Interviewer: The target is an M48 family metallopeptidase from Aminiphilus, possibly a single domain of it: MKESPEFSFASATTLPFLGRHLPLTVIPPEPGTPLFRLSDERFELRRDGRDRGASLFADWCAAWLRPHIASRLPGLAEKAGVTYSGFSVRTCRSRWGSCSASGRLSFASGLAMAETDLIEYVLVHELCHRREMNHSSRFWNHVERLLPDWRSRRSRLRELSPLLRFFR

The starting binder is a nanobody: QVKLQESGGGLVQPGESLTLSCAVSVRISLLFALGWYRQAPGKQREMVASIFENDMIMYLDSVKGRFTVSRDNTKNTVKLQMNSLKPEDTAIYYCNALLNIGGDYDNYWGQGTQVTVSS

Predicted complex (target, then binder):
Amino acid sequence: MKESPEFSFASATTLPFLGRHLPLTVIPPEPGTPLFRLSDERFELRRDGRDRGASLFADWCAAWLRPHIASRLPGLAEKAGVTYSGFSVRTCRSRWGSCSASGRLSFASGLAMAETDLIEYVLVHELCHRREMNHSSRFWNHVERLLPDWRSRRSRLRELSPLLRFFR
Amino acid sequence: QVKLQESGGGLVQPGESLTLSCAVSVRISLLFALGWYRQAPGKQREMVASIFENDMIMYLDSVKGRFTVSRDNTKNTVKLQMNSLKPEDTAIYYCNALLNIGGDYDNYWGQGTQVTVSS
């Protein structure tokens, strides 16, 4: 499997965020400055944190996602007519999200790299598992009721799947 | 369990002000987020204003400049100051908290307080 389109932090000069590619700059160590940050539409990585760049970016993505998921999820759940037990944001290499039988939702840190309508699609997808735990036509009817354009969003998100393997 | 109790709702005229208050049963410095959501008839519940850890604050765009959220760690309360109220602000307002338990973010909700702005 050579020349995978997988994102690799070791060779990156840009990082994806919300469907955009923003510059990544290595900066000198500075007291009081975080090891990794987004400033003026540029990601900055302190040189003394460089060996941990991928995990720092994953942590930054999760920290950005949590408030945004928290703000959107209650309204989407109500629109879908379901409840959920809570959510987590974790690094995941194999999927963008999941829903347990008990109603706990989990989302990949890598969702911060996708456009906002793709993030919304994943929130809706996992909420709809509260009605159907499989991917039957009934499940997709629930998704379609909330997002009529779900097929386009799903297709666009699948093109981004290699990015999940960045966050080991 | 986190328990949340709202107060301060009521009926007001357009342009008037209200202050909502929420008493929280745990130390609010331990919460990931604490704030206010609202639900108008026929609409989905939406975040109005929330204070996240590290004092990051998010506001609904339509209330920016009119509403201010604040917390008092000593009294274990969060407040929503609502100025220049409009009929479209009519809703049930819910206090909301998020607690981080081992990386799982669990929501807690108050019972809600009605705010009605006359048309």

How does it sit?

Designer: All structures and binding outcomes here are predictions, with no measurements behind them. Numbering is sequential along each chain, not an antibody scheme.

The nanobody lies against a target helix and the neighbouring strand. Its F32, in CDR1, and F52, M56 and M58, in CDR2, gather around target P67. Framework residues follow the helix, with Y37 and W109 against target P74, and Q39 and R45 hydrogen-bonding to target E78. CDR3 covers the strand: its Y105 meets target R66 and F87, while its D104 and D106 form salt bridges with target R90 and R104, respectively.

Interviewer: Would F32→Y give me a better binder?

Designer: No, a worse one is predicted. The phenylalanine rests against target R66 and P67, whereas tyrosine keeps only R66. Losing the nonpolar contact with proline may be the cost in this template, the best design so far.

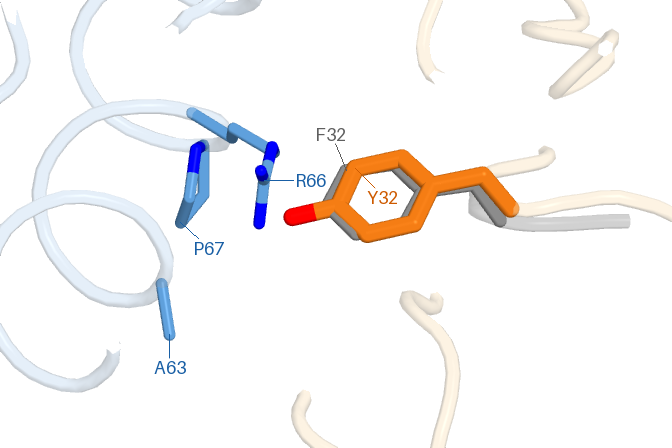
F32→Y beside target A63, R66 and P67, with the old side chain gray, the new one orange and target residues blue. In every panel, a dashed line is a polar contact in that particular model; the description keeps to bonds found in a majority of the models.

Interviewer: Does G102→F gain or lose affinity?

Designer: It loses a great deal of predicted affinity. This CDR3 glycine only grazes target R90, and phenylalanine finds no lasting contact. The loop may need glycine's flexibility or small size here.

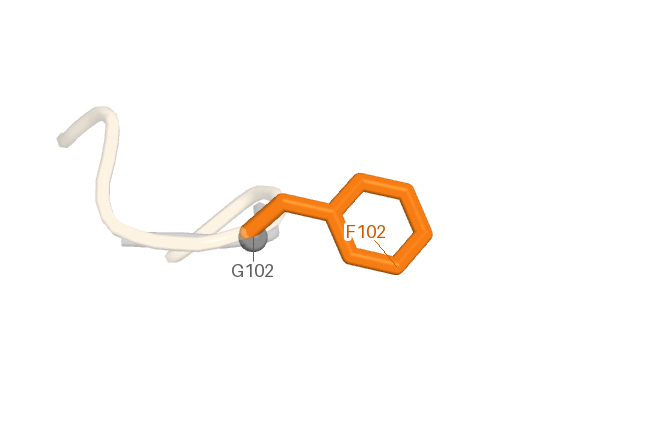
G102→F, with no target residue near enough to draw.

Interviewer: How would you sum up Y105→W?

Designer: A steep predicted decline. Tyrosine hydrogen-bonds to target R66, lies against R66 and F87, and pairs its backbone with that of F87. With tryptophan, the binder has no reliable placement. The larger ring, lacking the hydroxyl, may not fit this niche.

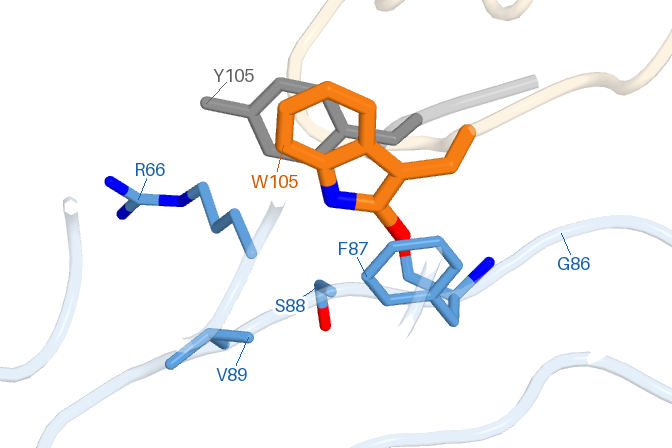
Y105→W with target R66, G86, F87, S88 and V89.

Interviewer: What's the likely effect of N107→H?

Designer: Likely no real change in binding. This CDR3 asparagine hydrogen-bonds to target Y84. Histidine gives up that bond but settles against target A70, P74 and Y84, and binder R45 gains a salt bridge to target E78. The gains and loss may cancel, and the template keeps asparagine.

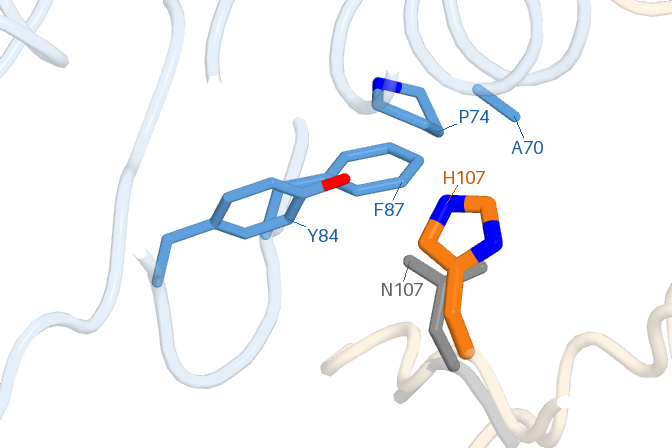
N107→H among target A70, P74, Y84 and F87.

Interviewer: After G103→H, how well does it bind?

Designer: Probably far less well. This CDR3 glycine skims the target from F87 to R90, and with histidine no dependable binding arrangement emerges. A bulky ring may disturb the loop's approach to the strand.

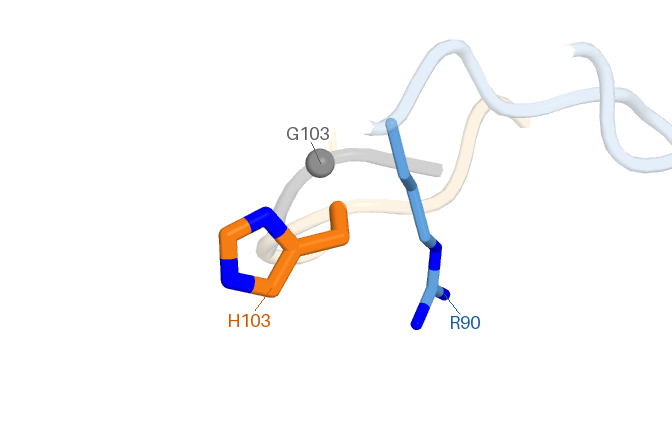
G103→H near target R90.

Interviewer: Would D104→Q give me a better binder?

Designer: Yes, a better one is predicted. Aspartate forms a salt bridge with target R90 and touches target R104. Glutamine gives up the bridge, but hydrogen-bonds to target R104 and the backbone of S85 and G86, and lies against F87 and R104. Its longer, neutral side chain seems better suited to the strand's edge. This becomes the template.

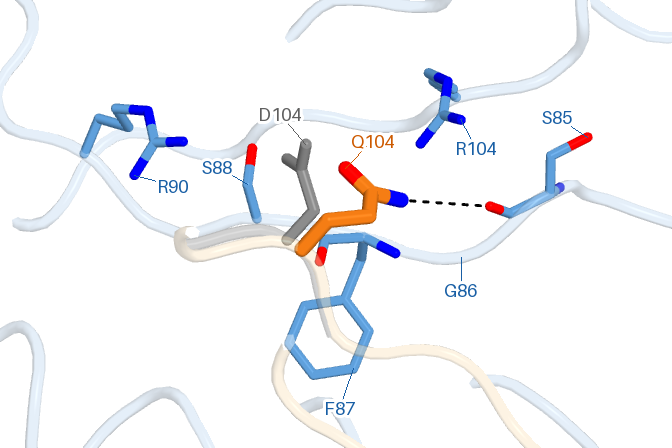
D104→Q with target S85, G86, F87, S88, R90 and R104.

Interviewer: On that template, does N107→H gain or lose affinity?

Designer: It gains predicted affinity. Histidine again nestles against target A70, P74 and Y84, but now also preserves the hydrogen bond to Y84. Having both plausibly explains the difference, perhaps because binder Q104 shifts the loop. H107 is carried forward.

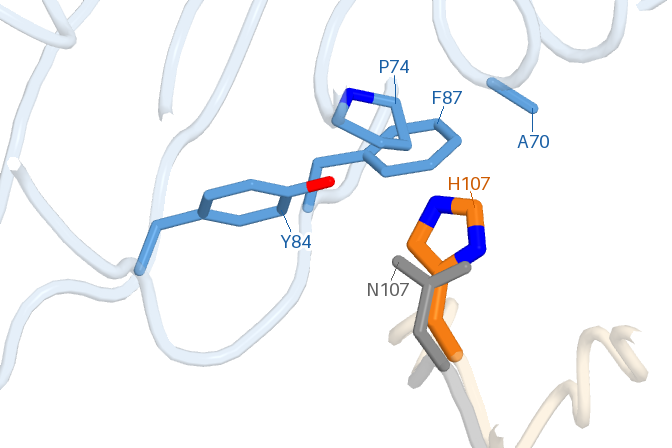
N107→H beside target A70, P74, Y84 and F87.

Interviewer: How would you sum up Y105→R?

Designer: A sharp predicted decline. Tyrosine's contacts with target R66 and F87 give way to an uncertain placement of the binder. Arginine lacks the aromatic ring and would bring positive charge close to R66, either of which could hurt.

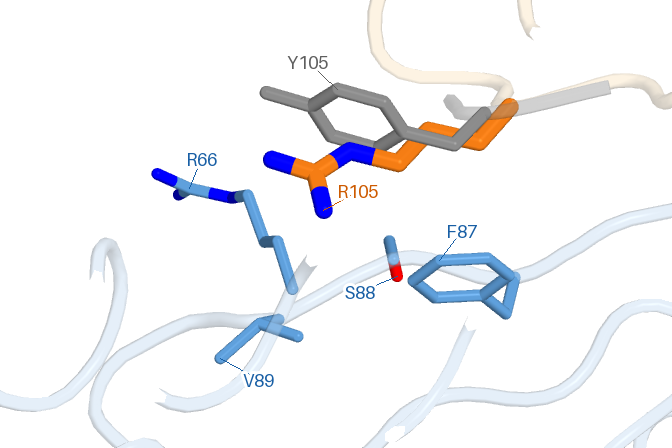
Y105→R laid onto the earlier design's pose, with target R66, F87, S88 and V89.

Interviewer: What's the likely effect of Y105→P?

Designer: Likely a large loss in binding, again without a trustworthy pose. Proline removes the side chain that reaches target R66. It also has no backbone NH, which could disrupt the pairing with target F87.

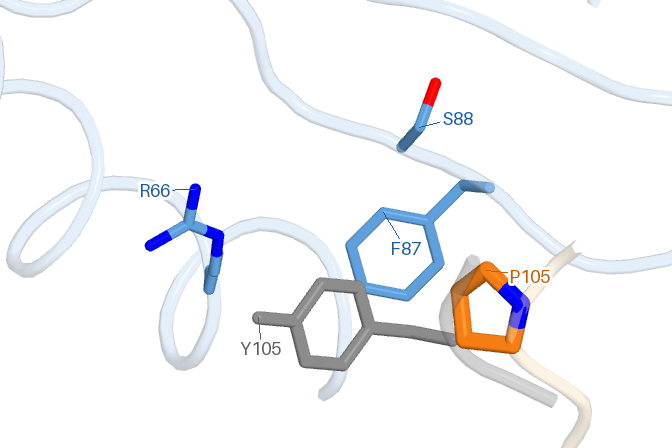
Y105→P overlaid on the earlier design's pose, with target R66, F87 and S88.

Interviewer: After M58→L, how well does it bind?

Designer: Probably less well. Both side chains touch target P67, while across the interface binder Q104 loses its hydrogen bond to target R104. Flexible methionine may fit better than branched leucine, but the local contacts don't explain the result.

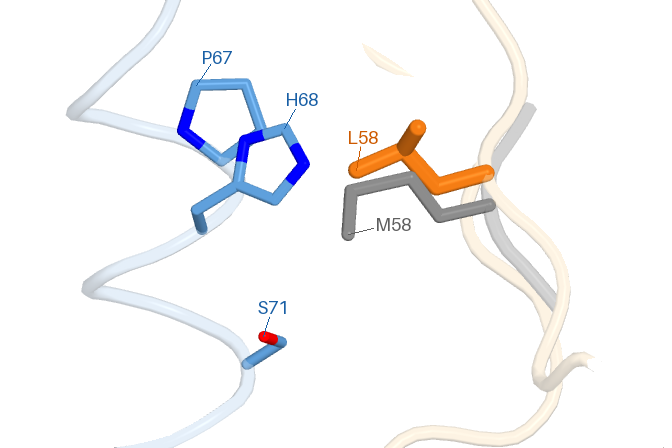
M58→L near target P67, H68 and S71.

Interviewer: Would D106→Y give me a better binder?

Designer: Yes, it is predicted to. In this template the aspartate has no salt bridge and merely brushes target S85 and G86. Tyrosine lies against both, and glycine's lack of a side chain plausibly lets the ring come close. That seems to outweigh binder Q104 losing its hydrogen bonds to target S85 and R104. Y106 joins the template.

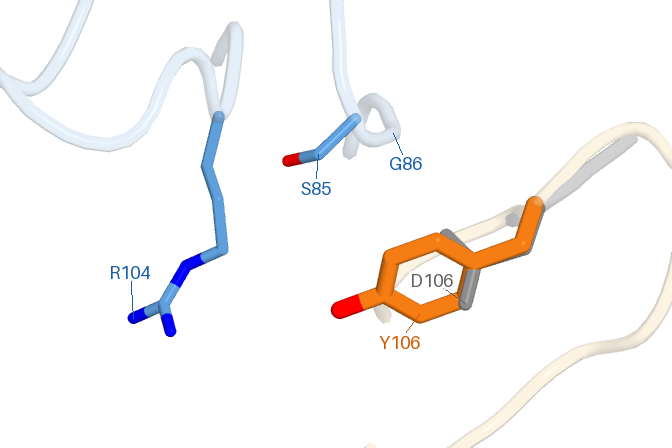
D106→Y with target S85, G86 and R104.

Interviewer: Does Y105→L gain or lose affinity?

Designer: It loses predicted affinity heavily. Leucine touches target A63 instead of R66 and F87. Binder L98 also leaves target F87, and binder H107 leaves target A70. The pose shifts, suggesting that hydrophobicity alone cannot hold CDR3 in place.

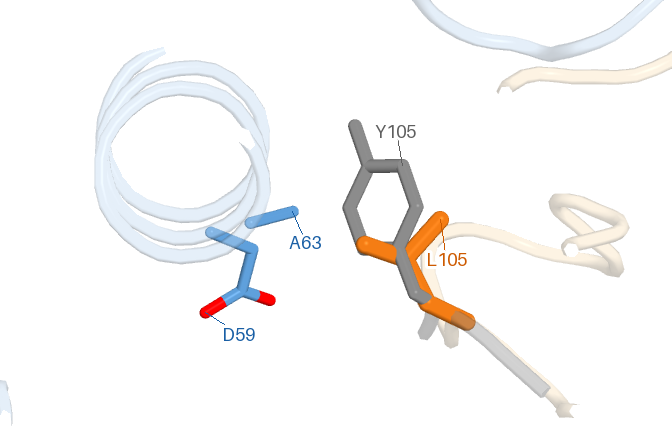
Y105→L with the old binder laid onto the new pose, showing target D59 and A63.

Interviewer: And the consequence of G103→D?

Designer: Essentially none is predicted. Glycine lightly brushes target F87 and S88, and aspartate adds only a glancing contact with R90, without a salt bridge. So glycine isn't indispensable, and aspartate may be tolerated where histidine isn't because it is smaller or negatively charged. The template keeps glycine.

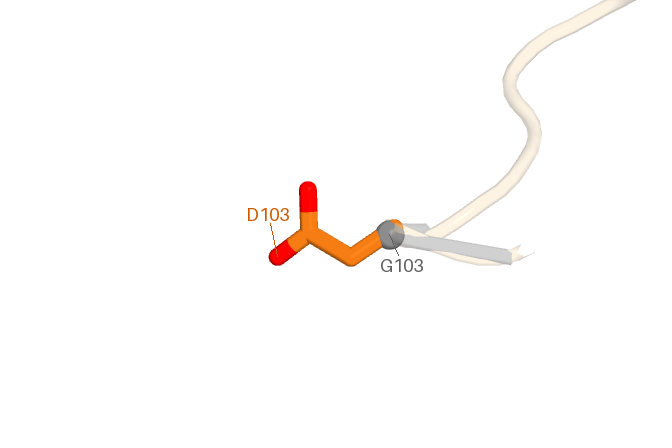
G103→D, with no target residue within drawing range.

Interviewer: What's the likely effect of Y106→W?

Designer: Likely no real change in binding. Tryptophan covers the same target residues, S85 and G86, and binder Q104 regains its hydrogen bond to the S85 backbone. The larger ring seems to have little more to cover, and tyrosine stays.

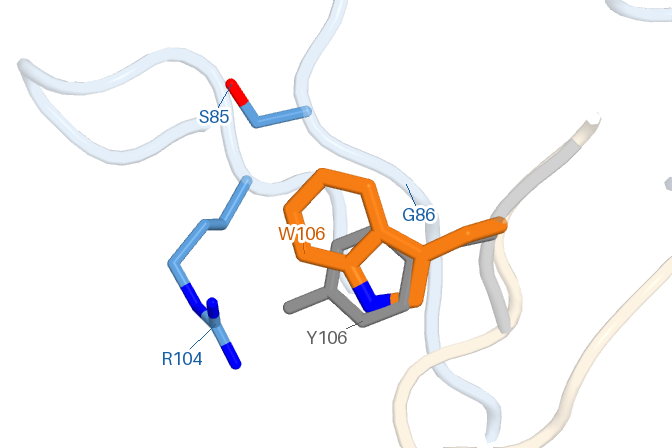
Y106→W beside target S85, G86 and R104.

Interviewer: After Y105→N, how well does it bind?

Designer: Probably much less well, and where it would sit is unclear. Asparagine can hydrogen-bond, but is presumably too short to span target R66 and F87 as tyrosine does.

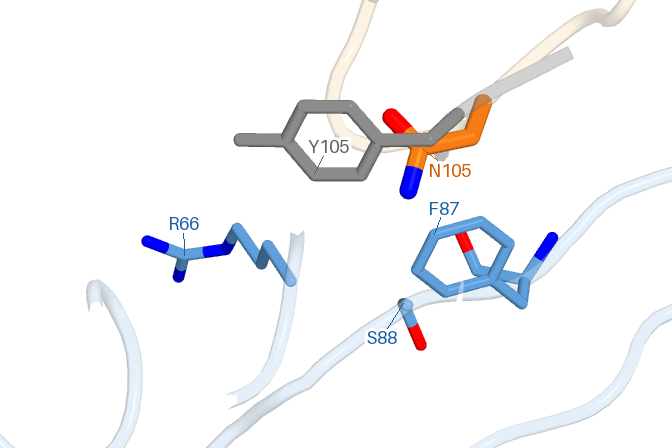
Y105→N placed on the earlier design's pose, with target R66, F87 and S88.

Interviewer: Would F32→Y give me a better binder than the present template?

Designer: Yes, this time a better one is predicted. Here phenylalanine touches only target R66, and tyrosine does the same. The P67 contact is already absent, so the substitution no longer sacrifices it, though the contacts don't explain the gain itself. Y32 is carried forward.

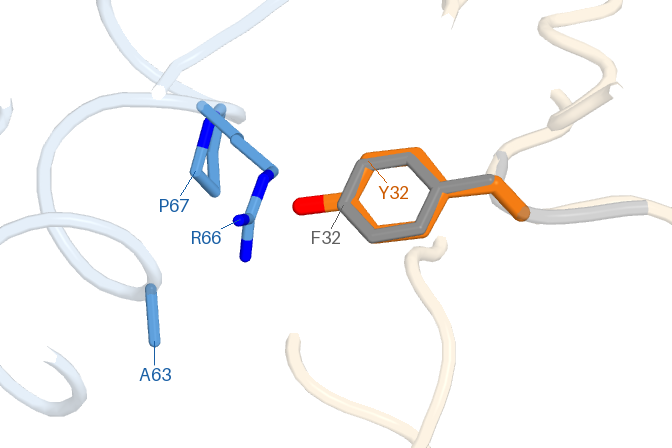
F32→Y with target A63, R66 and P67.

Interviewer: Does Y106→H gain or lose affinity?

Designer: Neither; predicted affinity is about the same. Histidine trades tyrosine's close fit against target S85 and G86 for a hydrogen bond to the S85 backbone, apparently an even exchange. The template keeps tyrosine.

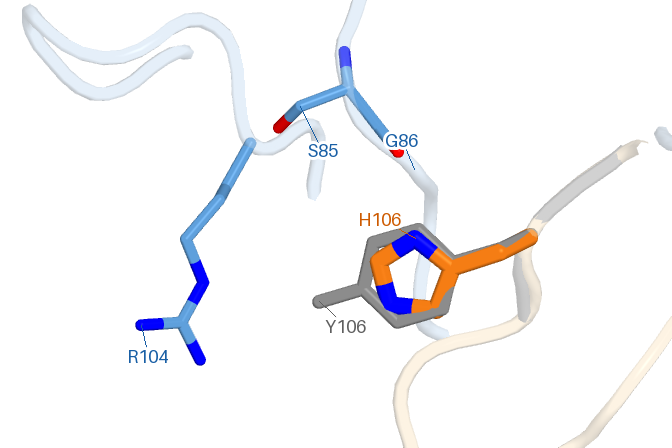
Y106→H near target S85, G86 and R104.

Interviewer: How would you sum up Y32→T?

Designer: A predicted decline. Threonine scarcely reaches target R66, where the ring rests. Binder H107 also loses its contact and hydrogen bond with target Y84, while gaining a bond to the backbone of target A70. A short side chain may leave this end of the interface less supported, and tyrosine stays.

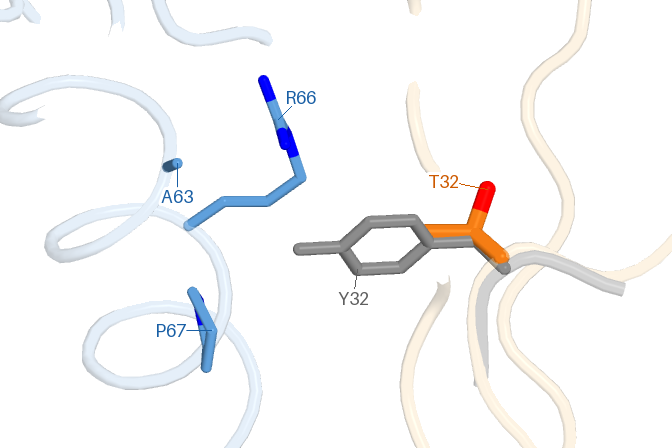
Y32→T beside target A63, R66 and P67.

Interviewer: Which design is best overall?

Designer: The one carrying F32→Y/D104→Q/D106→Y/N107→H, predicted to bind far better than the start, with a confidently modelled interface: QVKLQESGGGLVQPGESLTLSCAVSVRISLLYALGWYRQAPGKQREMVASIFENDMIMYLDSVKGRFTVSRDNTKNTVKLQMNSLKPEDTAIYYCNALLNIGGQYYHYWGQGTQVTVSS

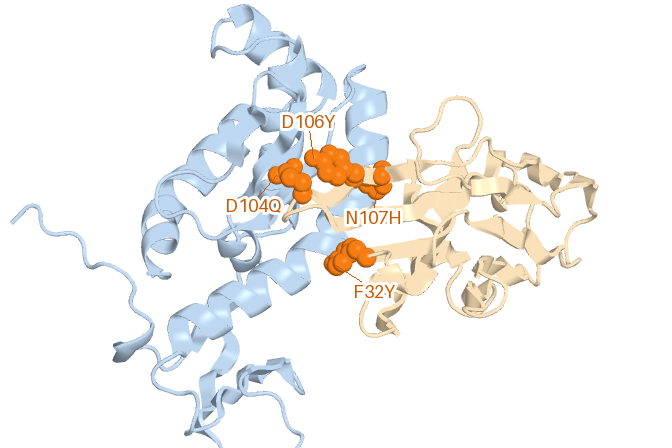
The whole final complex, with the target pale blue, the binder pale orange and side chains that differ from the start as orange spheres.

Interviewer: What does this target want from a binder?

Designer: Above all, the predictions favor tyrosine at binder position 105, spanning target R66 and F87 and pairing with the strand's backbone. Tryptophan, arginine, proline, leucine and asparagine all fare far worse.

Around it, they favor close-fitting, neutral side chains over the starting aspartates. Binder Q104 lies against target F87 and R104, though its hydrogen bonds come and go and are absent from the final model. Position 106 suits a ring beside target S85 and G86, with tyrosine, tryptophan and histidine about equal. Histidine suits 107 when it both fits against target A70, P74 and Y84 and hydrogen-bonds to Y84. Position 32 prefers an aromatic ring against target R66. The benefits of H107 and Y32 both depend on the template, so a substitution can be worth revisiting once other positions change.

Along the helix, the final model keeps the binder's hydrophobic CDR2 residues around target P67, its Y37 and W109 against target P74, and its Q39 and R45 bonded to target E78. Of these, only M58 is varied, and it is preferred to leucine. The predictions also argue against a short side chain like threonine at binder position 32, and against bulky rings at 102 and 103.